# Mutational analysis of a minibinder against a glutaredoxin domain-containing protein

The target is a glutaredoxin domain-containing protein from leotiomyceta.

Target sequence: MGSSLSTPKNDPQVEAHIQRLVAENPVIAFTKVTCPYCASTKLILKQKRVQHVCIDVDITSGGSALHHTLKQMTGQRTVPCIFINGQRIGGNSELRALKKSGELDKMLESVPRTADHVG

Starting binder sequence: MKERLYRKFSKKFRKNGISEDEILKLIDVMAEQAKKDPDFADFLENIDDKELFLIMYELYRRLLQ

Backbone model:
Amino acid sequence: MGSSLSTPKNDPQVEAHIQRLVAENPVIAFTKVTCPYCASTKLILKQKRVQHVCIDVDITSGGSALHHTLKQMTGQRTVPCIFINGQRIGGNSELRALKKSGELDKMLESVPRTADHVG
Amino acid sequence: MKERLYRKFSKKFRKNGISEDEILKLIDVMAEQAKKDPDFADFLENIDDKELFLIMYELYRRLLQ
Repeated sequence: MGSSLSTPKNDPQVEAHIQRLVAENPVIAFTKVTCPYCASTKLILKQKRVQHVCIDVDITSGGSALHHTLKQMTGQRTVPCIFINGQRIGGNSELRALKKSGELDKMLESVPRTADHVG
Repeated sequence: MKERLYRKFSKKFRKNGISEDEILKLIDVMAEQAKKDPDFADFLENIDDKELFLIMYELYRRLLQ
């Protein structure tokens, strides 16, 4: 088969997992806790009060493989890597540009809002 | 840059119970990122102070706690 030096970095289960995450979460960002750009992204999403998921690849078990696979799937090597309604919009600068133009609010119109359930 | 961030935000951080040592570490993280990434340095210059404080506080909660 191949040599041990070619141990696959692309785990089909990791790729399928990413695809499920993106498909199941209208807003999802792959982030790192050590990254100030990611902090900006998290703040913007909190302020928009939409349901969202952030996956911190630097502290998540298997996060190195997840980030490696994400880079191969998308061609984006940096965090944050942001998906809205299944579409990769890019990183923090792209998110901020969409916010400034008003386009972000339009993209988020279909996304469920965060709310206190019992109230 | 470090001095400017400290001058702008140290009082607010102390009011939120963040120690002087932690404030300096947080500012170091911001400054080091700005050295490595000119776009981040430009981001810091163009963001308003209230939003920047909130971003730094979010980073503190995740990184230093």

Every structure and outcome described here is computed, and none rests on measurement.

## V29I and E45D

Due to V29I and E45D in the binder, the predicted interaction is greatly reinforced. The starting design has no reliable placement on the target, whereas this mutant does. I29, in helix 2, adds one carbon and grazes target T34 and P36, while D45, in helix 3, makes no persistent contact. Such sparse contacts do not explain the gain, and neither mutation can be credited alone. This mutant becomes the template, the design on which further mutants are built and against which they are judged.

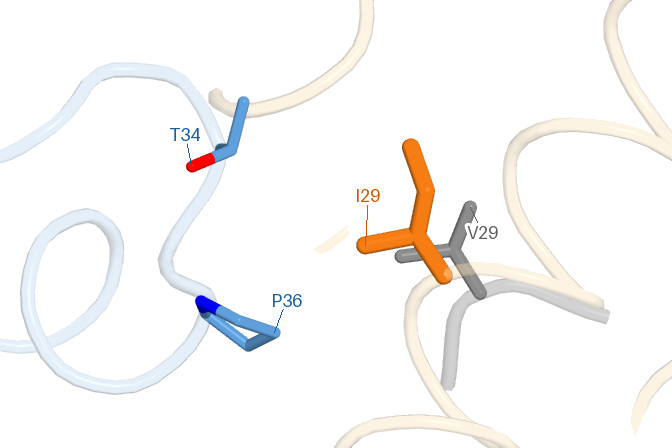
V29I beside target T34 and P36, with the old side chain in gray, the new one in orange and target residues in blue. These views use one predicted model apiece and draw its polar contacts as dashes; the text goes by what most predictions agree on, which may be fewer bonds.

## L54I and E58Q

Modeling suggests that, with L54I and E58Q, the binder loses much of its affinity. In helix 4 of the template, L54 rests against target L43, while E58 lies along target A39 and K42 and forms a salt bridge with target K46. The mutant has no dependable pose. Glutamine removes the bridging charge and isoleucine reshapes a hydrophobic contact, so either could be responsible. Neither is kept.

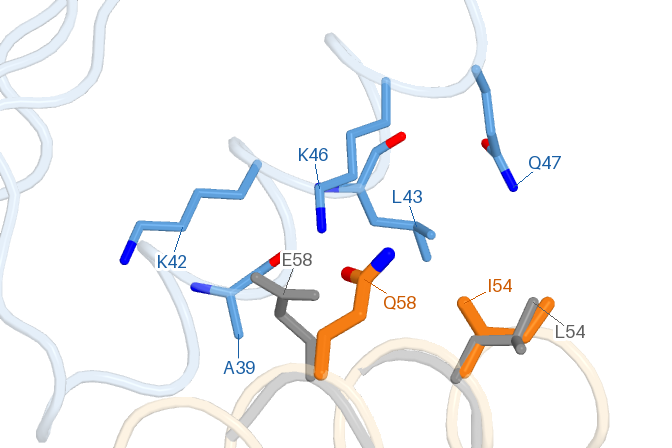
L54I and E58Q laid onto the template's pose, near target A39, K42, L43 and K46.

## I55L and R61Y

Introducing I55L and R61Y into helix 4 sharply decreases predicted affinity. Binder I55 originally sits against target S40, and R61 lies near the similarly charged target K46. Tyrosine should relieve that repulsion, yet the mutant cannot be placed reliably. Altered branching at position 55 or the new ring at 61 may outweigh any relief, and the template stands.

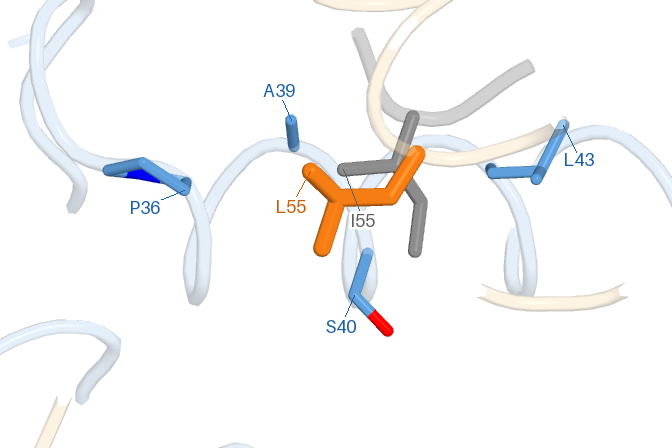
I55L with target P36, A39, S40 and L43.

## F40I, F43P, E51M and L59E

The modeled affinity of the F40I, F43P, E51M and L59E mutant falls steeply. In helix 3 of the template, F40 covers target P36 and Y37, with a backbone hydrogen bond to the latter, and F43 leans on target R96. In helix 4, E51 forms a salt bridge with that arginine, and L59 meets target P36 and A39. No trustworthy pose remains. Lost rings, a proline within a helix, a lost ion pair and a charge facing nonpolar residues are all plausible causes. The set is discarded.

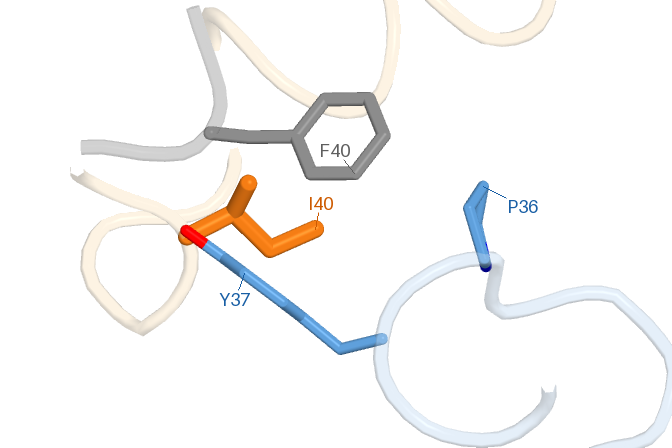
F40I laid onto the template's pose, beside target P36 and Y37.

## M30W, F43D, E58V and L63I

In silico, M30W, F43D, E58V and L63I should lower affinity substantially. Template M30 contacts target P36, and L63 contacts target T34. The mutant changes both shapes, removes the ring against target R96 and gives up the acid paired with target K46. Its placement is uncertain, the individual effects cannot be separated, and the template is unchanged.

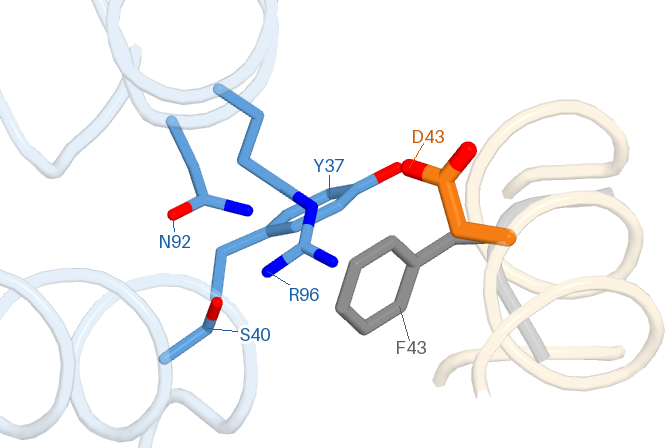
F43D superimposed on the template's pose, with target Y37, S40, N92 and R96.

## Q33H and K35E

Due to Q33H and K35E, both in helix 2, the computed interaction is reinforced. Histidine lies against target P36 as glutamine does, and binder position 35 has no lasting contact with either side chain. A flat ring may suit the proline better, and the charge reversal may complement this lysine- and arginine-rich site from a distance, but the contacts do not settle the matter. Both mutations enter the template.

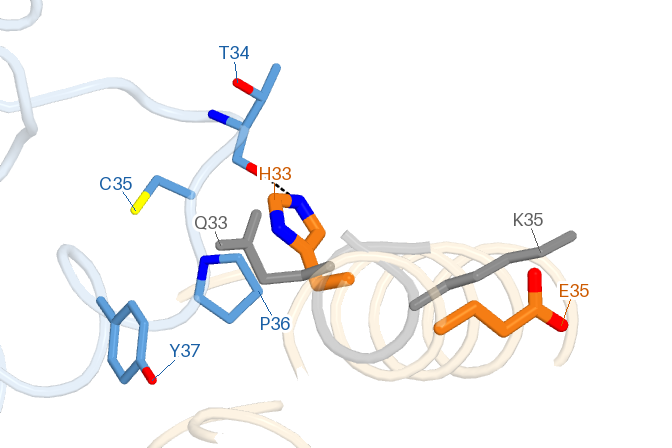
Q33H and K35E with target T34, C35, P36 and Y37.

## D39I, E51Y, E58Y and L59I

Modeling suggests that, with D39I, E51Y, E58Y and L59I, the binder suffers a large loss of affinity. In the template, D39 of helix 3 brushes target Y37, and L59 now only skims target V33 through P36 and A39. The mutant has no well-defined pose, perhaps because the tyrosines abolish the salt bridges to both target R96 and K46. It is set aside.

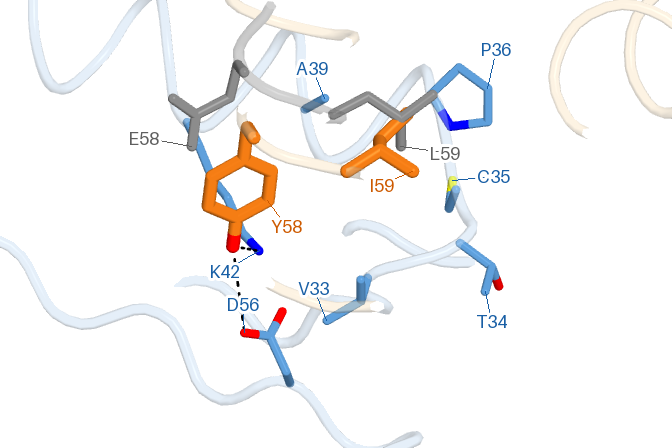
E58Y and L59I near target V33, P36, A39, K42 and D56.

## I55P and L59Q

Introducing I55P and L59Q greatly decreases expected affinity. Template I55 fits against target A39 and S40. Proline could distort helix 4 at this contact, while glutamine brings a polar group to the largely nonpolar patch around target P36. No reliable complex emerges, and the template is retained.

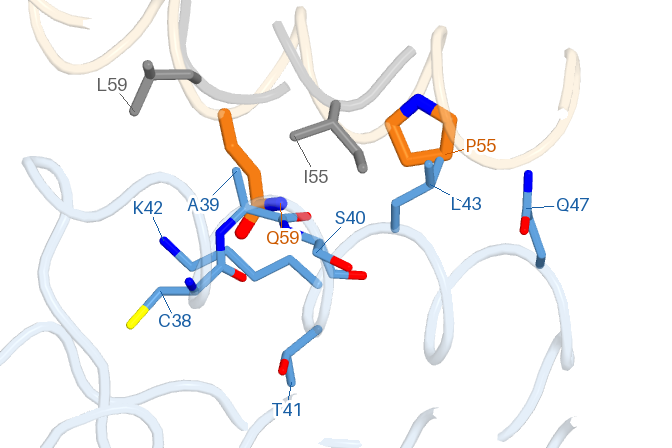
I55P and L59Q laid onto the template's pose, near target A39, S40, K42 and L43.

## F43N and L59F

The F43N and L59F mutant's predicted affinity drops markedly. Template F43 spans target Y37 and R96. The mutant adopts a different pose, in which N43 just reaches target T34 and F59 presses on target V33, T34 and I59. Losing one ring and gaining another may drive this rearrangement, but the new contacts apparently do not compensate, and neither mutation is kept.

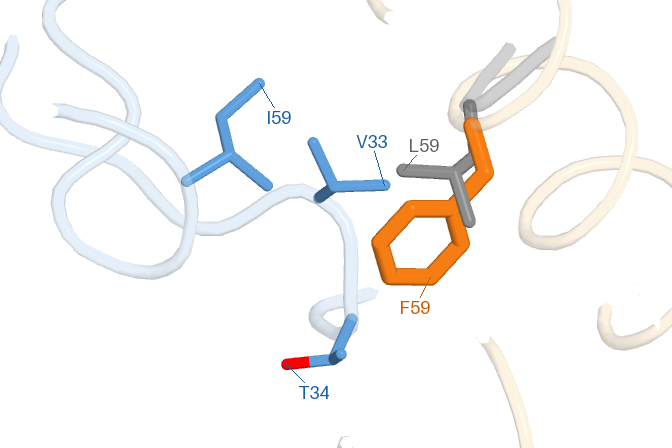
L59F with target V33, T34 and I59, the old binder being laid onto the mutant's pose.

## F43H, I47V, I55K and L59I

In silico, F43H, I47V, I55K and L59I should leave affinity far below the template's. Histidine offers target Y37 and R96 a smaller, more polar ring, and valine shortens a loop residue that lightly touches that arginine. Lysine puts charge where binder I55 meets target A39 and S40, and position 59 changes its branching. Weaker hydrophobic packing may be why the pose becomes unreliable. The template stands.

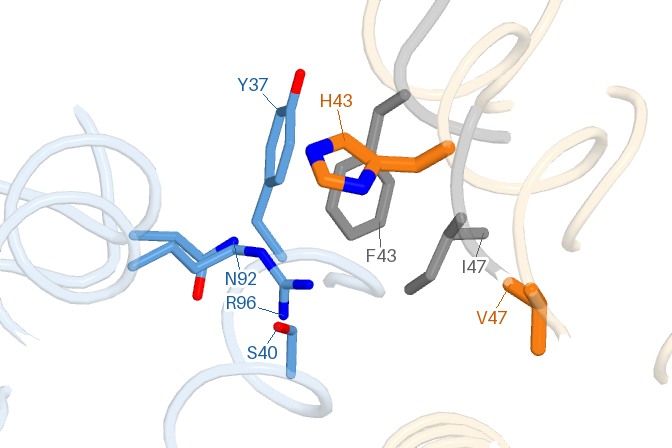
F43H and I47V superimposed on the template's pose, with target Y37, S40, N92 and R96.

## H33V, D37S, F43D and E58M

Due to H33V, D37S, F43D and E58M, the modeled interaction is severely undermined. Binder D37, in a loop, only grazes target Y37. The other mutations probably cost more, since they remove the ring on target P36, the ring across target Y37 and R96, and the charge facing target K46. The mutant lacks a credible pose and is not carried forward.

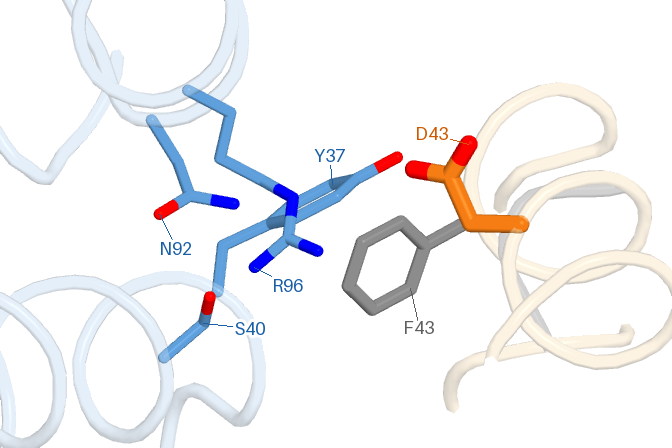
F43D laid onto the template's pose, near target Y37, S40, N92 and R96.

## I18V, D21K, L44V and R61K

Modeling suggests that, with I18V, D21K, L44V and R61K, the binder gains affinity. Its positions 18 (a loop), 21 (helix 2) and 44 (helix 3) have no stable target contact before or after, and K61 keeps a positive charge near target K46. The unmutated E58, however, now packs against target K46 as well as pairing with its charge. A subtle adjustment of fit is possible, though no single mutation can be credited. All four join the template.

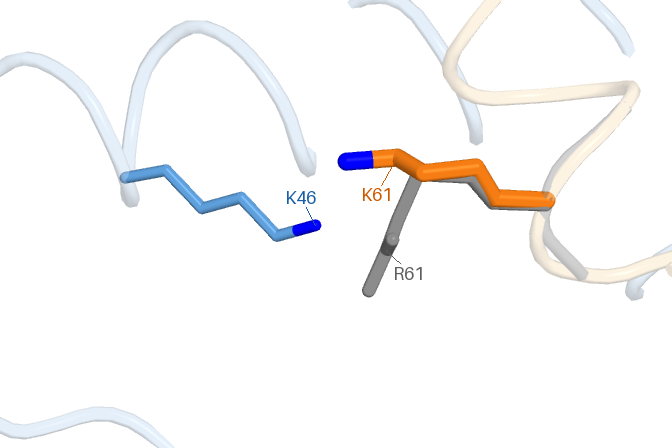
R61K beside target K46.

## H33W, D37M, F43S and L63I

Introducing H33W, D37M, F43S and L63I strongly decreases computed affinity. In the current template, H33 rests on target P36 and hydrogen-bonds to the backbone of target T34, an arrangement that bulkier tryptophan may not reproduce. Serine offers little surface to target Y37 and R96, while the mutations at 37 and 63 alter side chains near target Y37 and T34, respectively. The pose becomes uncertain, and the mutant is dropped.

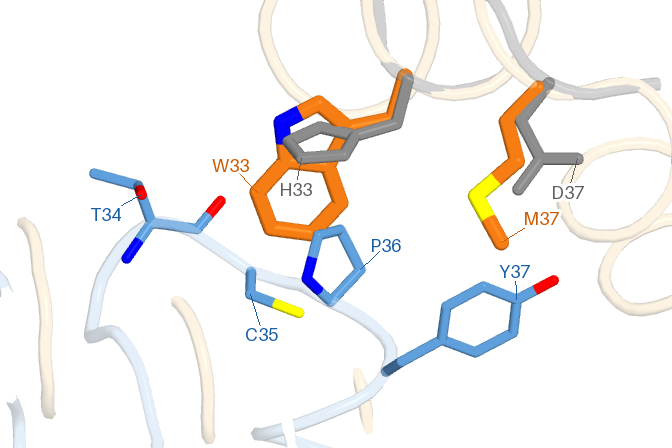
H33W and D37M laid onto the template's pose, with target T34, C35, P36 and Y37.

## F9H and F43M

The F9H and F43M mutant's predicted affinity is far lower than the template's. M43 keeps the contact with target Y37 but loses target R96. Binder position 9, in helix 1, has no regular target contact with either residue, although histidine could disturb the binder's own fold. Neither mutation is retained.

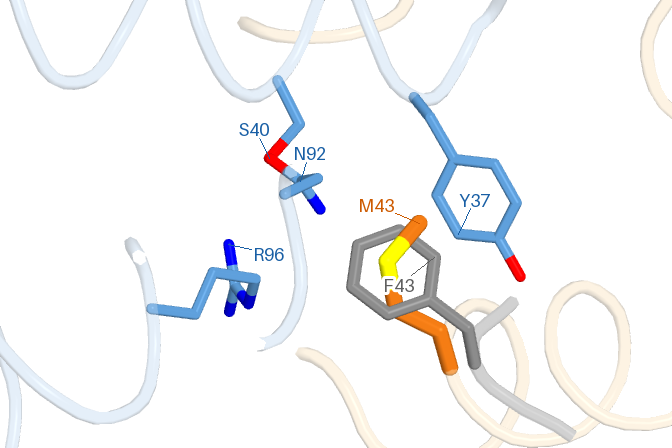
F43M with target Y37, S40, N92 and R96.

## F43M and D48S

In silico, F43M and D48S should lower affinity considerably. Here M43 keeps target R96 and loses target Y37, while binder loop position 48 makes no sustained contact before or after. Neither methionine mutant isolates F43M, but together they suggest that a slender, flexible chain covers only one of the two neighbors that a phenyl ring spans. The template is unchanged.

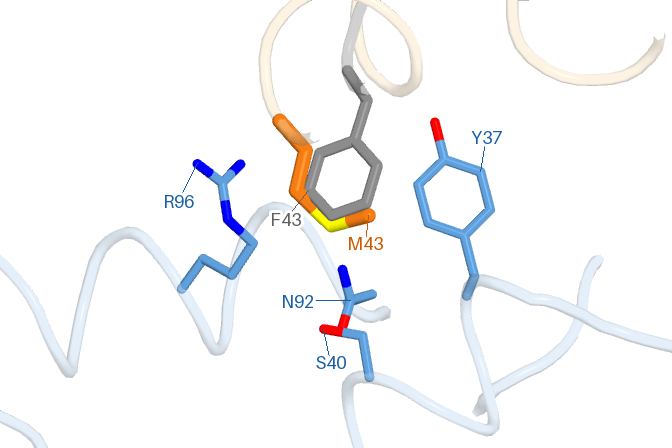
F43M among target Y37, S40, N92 and R96.

## H33Y, F40Y, E58A and L59Q

Due to H33Y, F40Y, E58A and L59Q, the predicted interaction is heavily undermined. Template H33, F40 and L59 all pack around target P36, where added hydroxyls and an amide may fit poorly. Alanine also forfeits the salt bridge to target K46 and most of the side chain lying along target A39 and K42. No dependable pose is found, and the mutations are discarded.

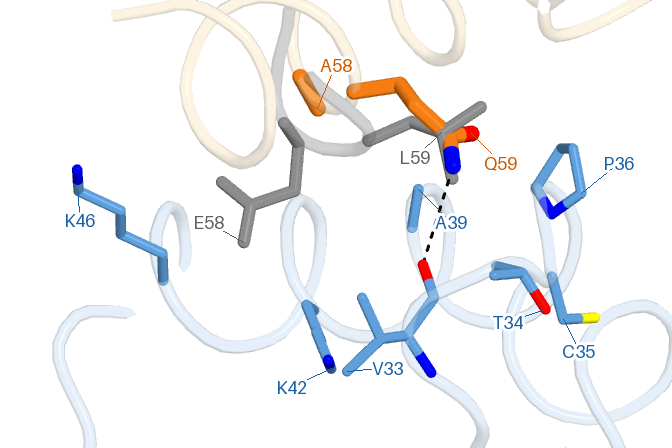
E58A and L59Q near target P36, A39, K42 and K46.

## The final design and what the predictions favor

The best design carries I18V, D21K, V29I, Q33H, K35E, L44V, E45D and R61K. Its interface is modeled with confidence, and it is predicted to bind far better than the starting design.

Final binder sequence: MKERLYRKFSKKFRKNGVSEKEILKLIDIMAEHAEKDPDFADFVDNIDDKELFLIMYELYKRLLQ

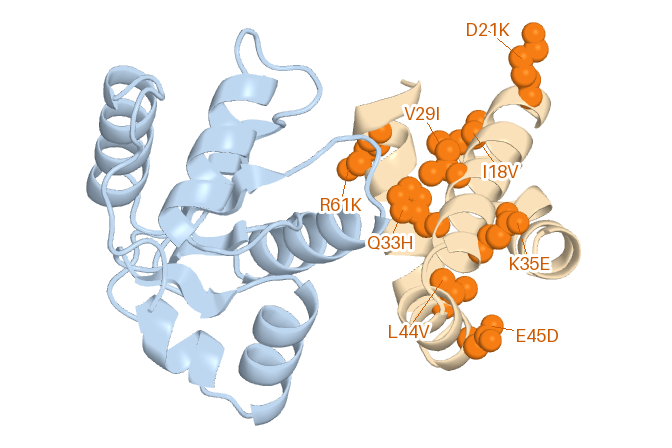
The final complex, with the target in pale blue, the binder in pale orange and side chains that differ from the start as orange spheres.

The predictions favor a binder that surrounds target P36 with rings and nonpolar side chains: M30, H33, F40 and L59. Of these, H33 also hydrogen-bonds to the backbone of target T34, and F40 makes a backbone hydrogen bond to target Y37. Phenylalanine is preferred at binder position 43, where it spans target Y37 and R96.

Along helix 4, the favored pattern places aliphatic L54 on target L43, I55 on target A39 and S40, and L63 on target T34. Salt bridges join binder E51 to target R96, binder E58 to target K46, and binder R62 to target D56. R62, which also contacts target V33, is untested by mutation. Its proximity to target K42, like that of binder K61 to target K46, appears tolerated despite the matching charges.

The predictions disfavor mutants that replace F40 or F43, neutralize E51 or E58, put proline into the contacting helices, or change the shape or polarity of I55 or L59. Because every mutant combines several mutations, these preferences are inferred from combinations and are not established for any single position.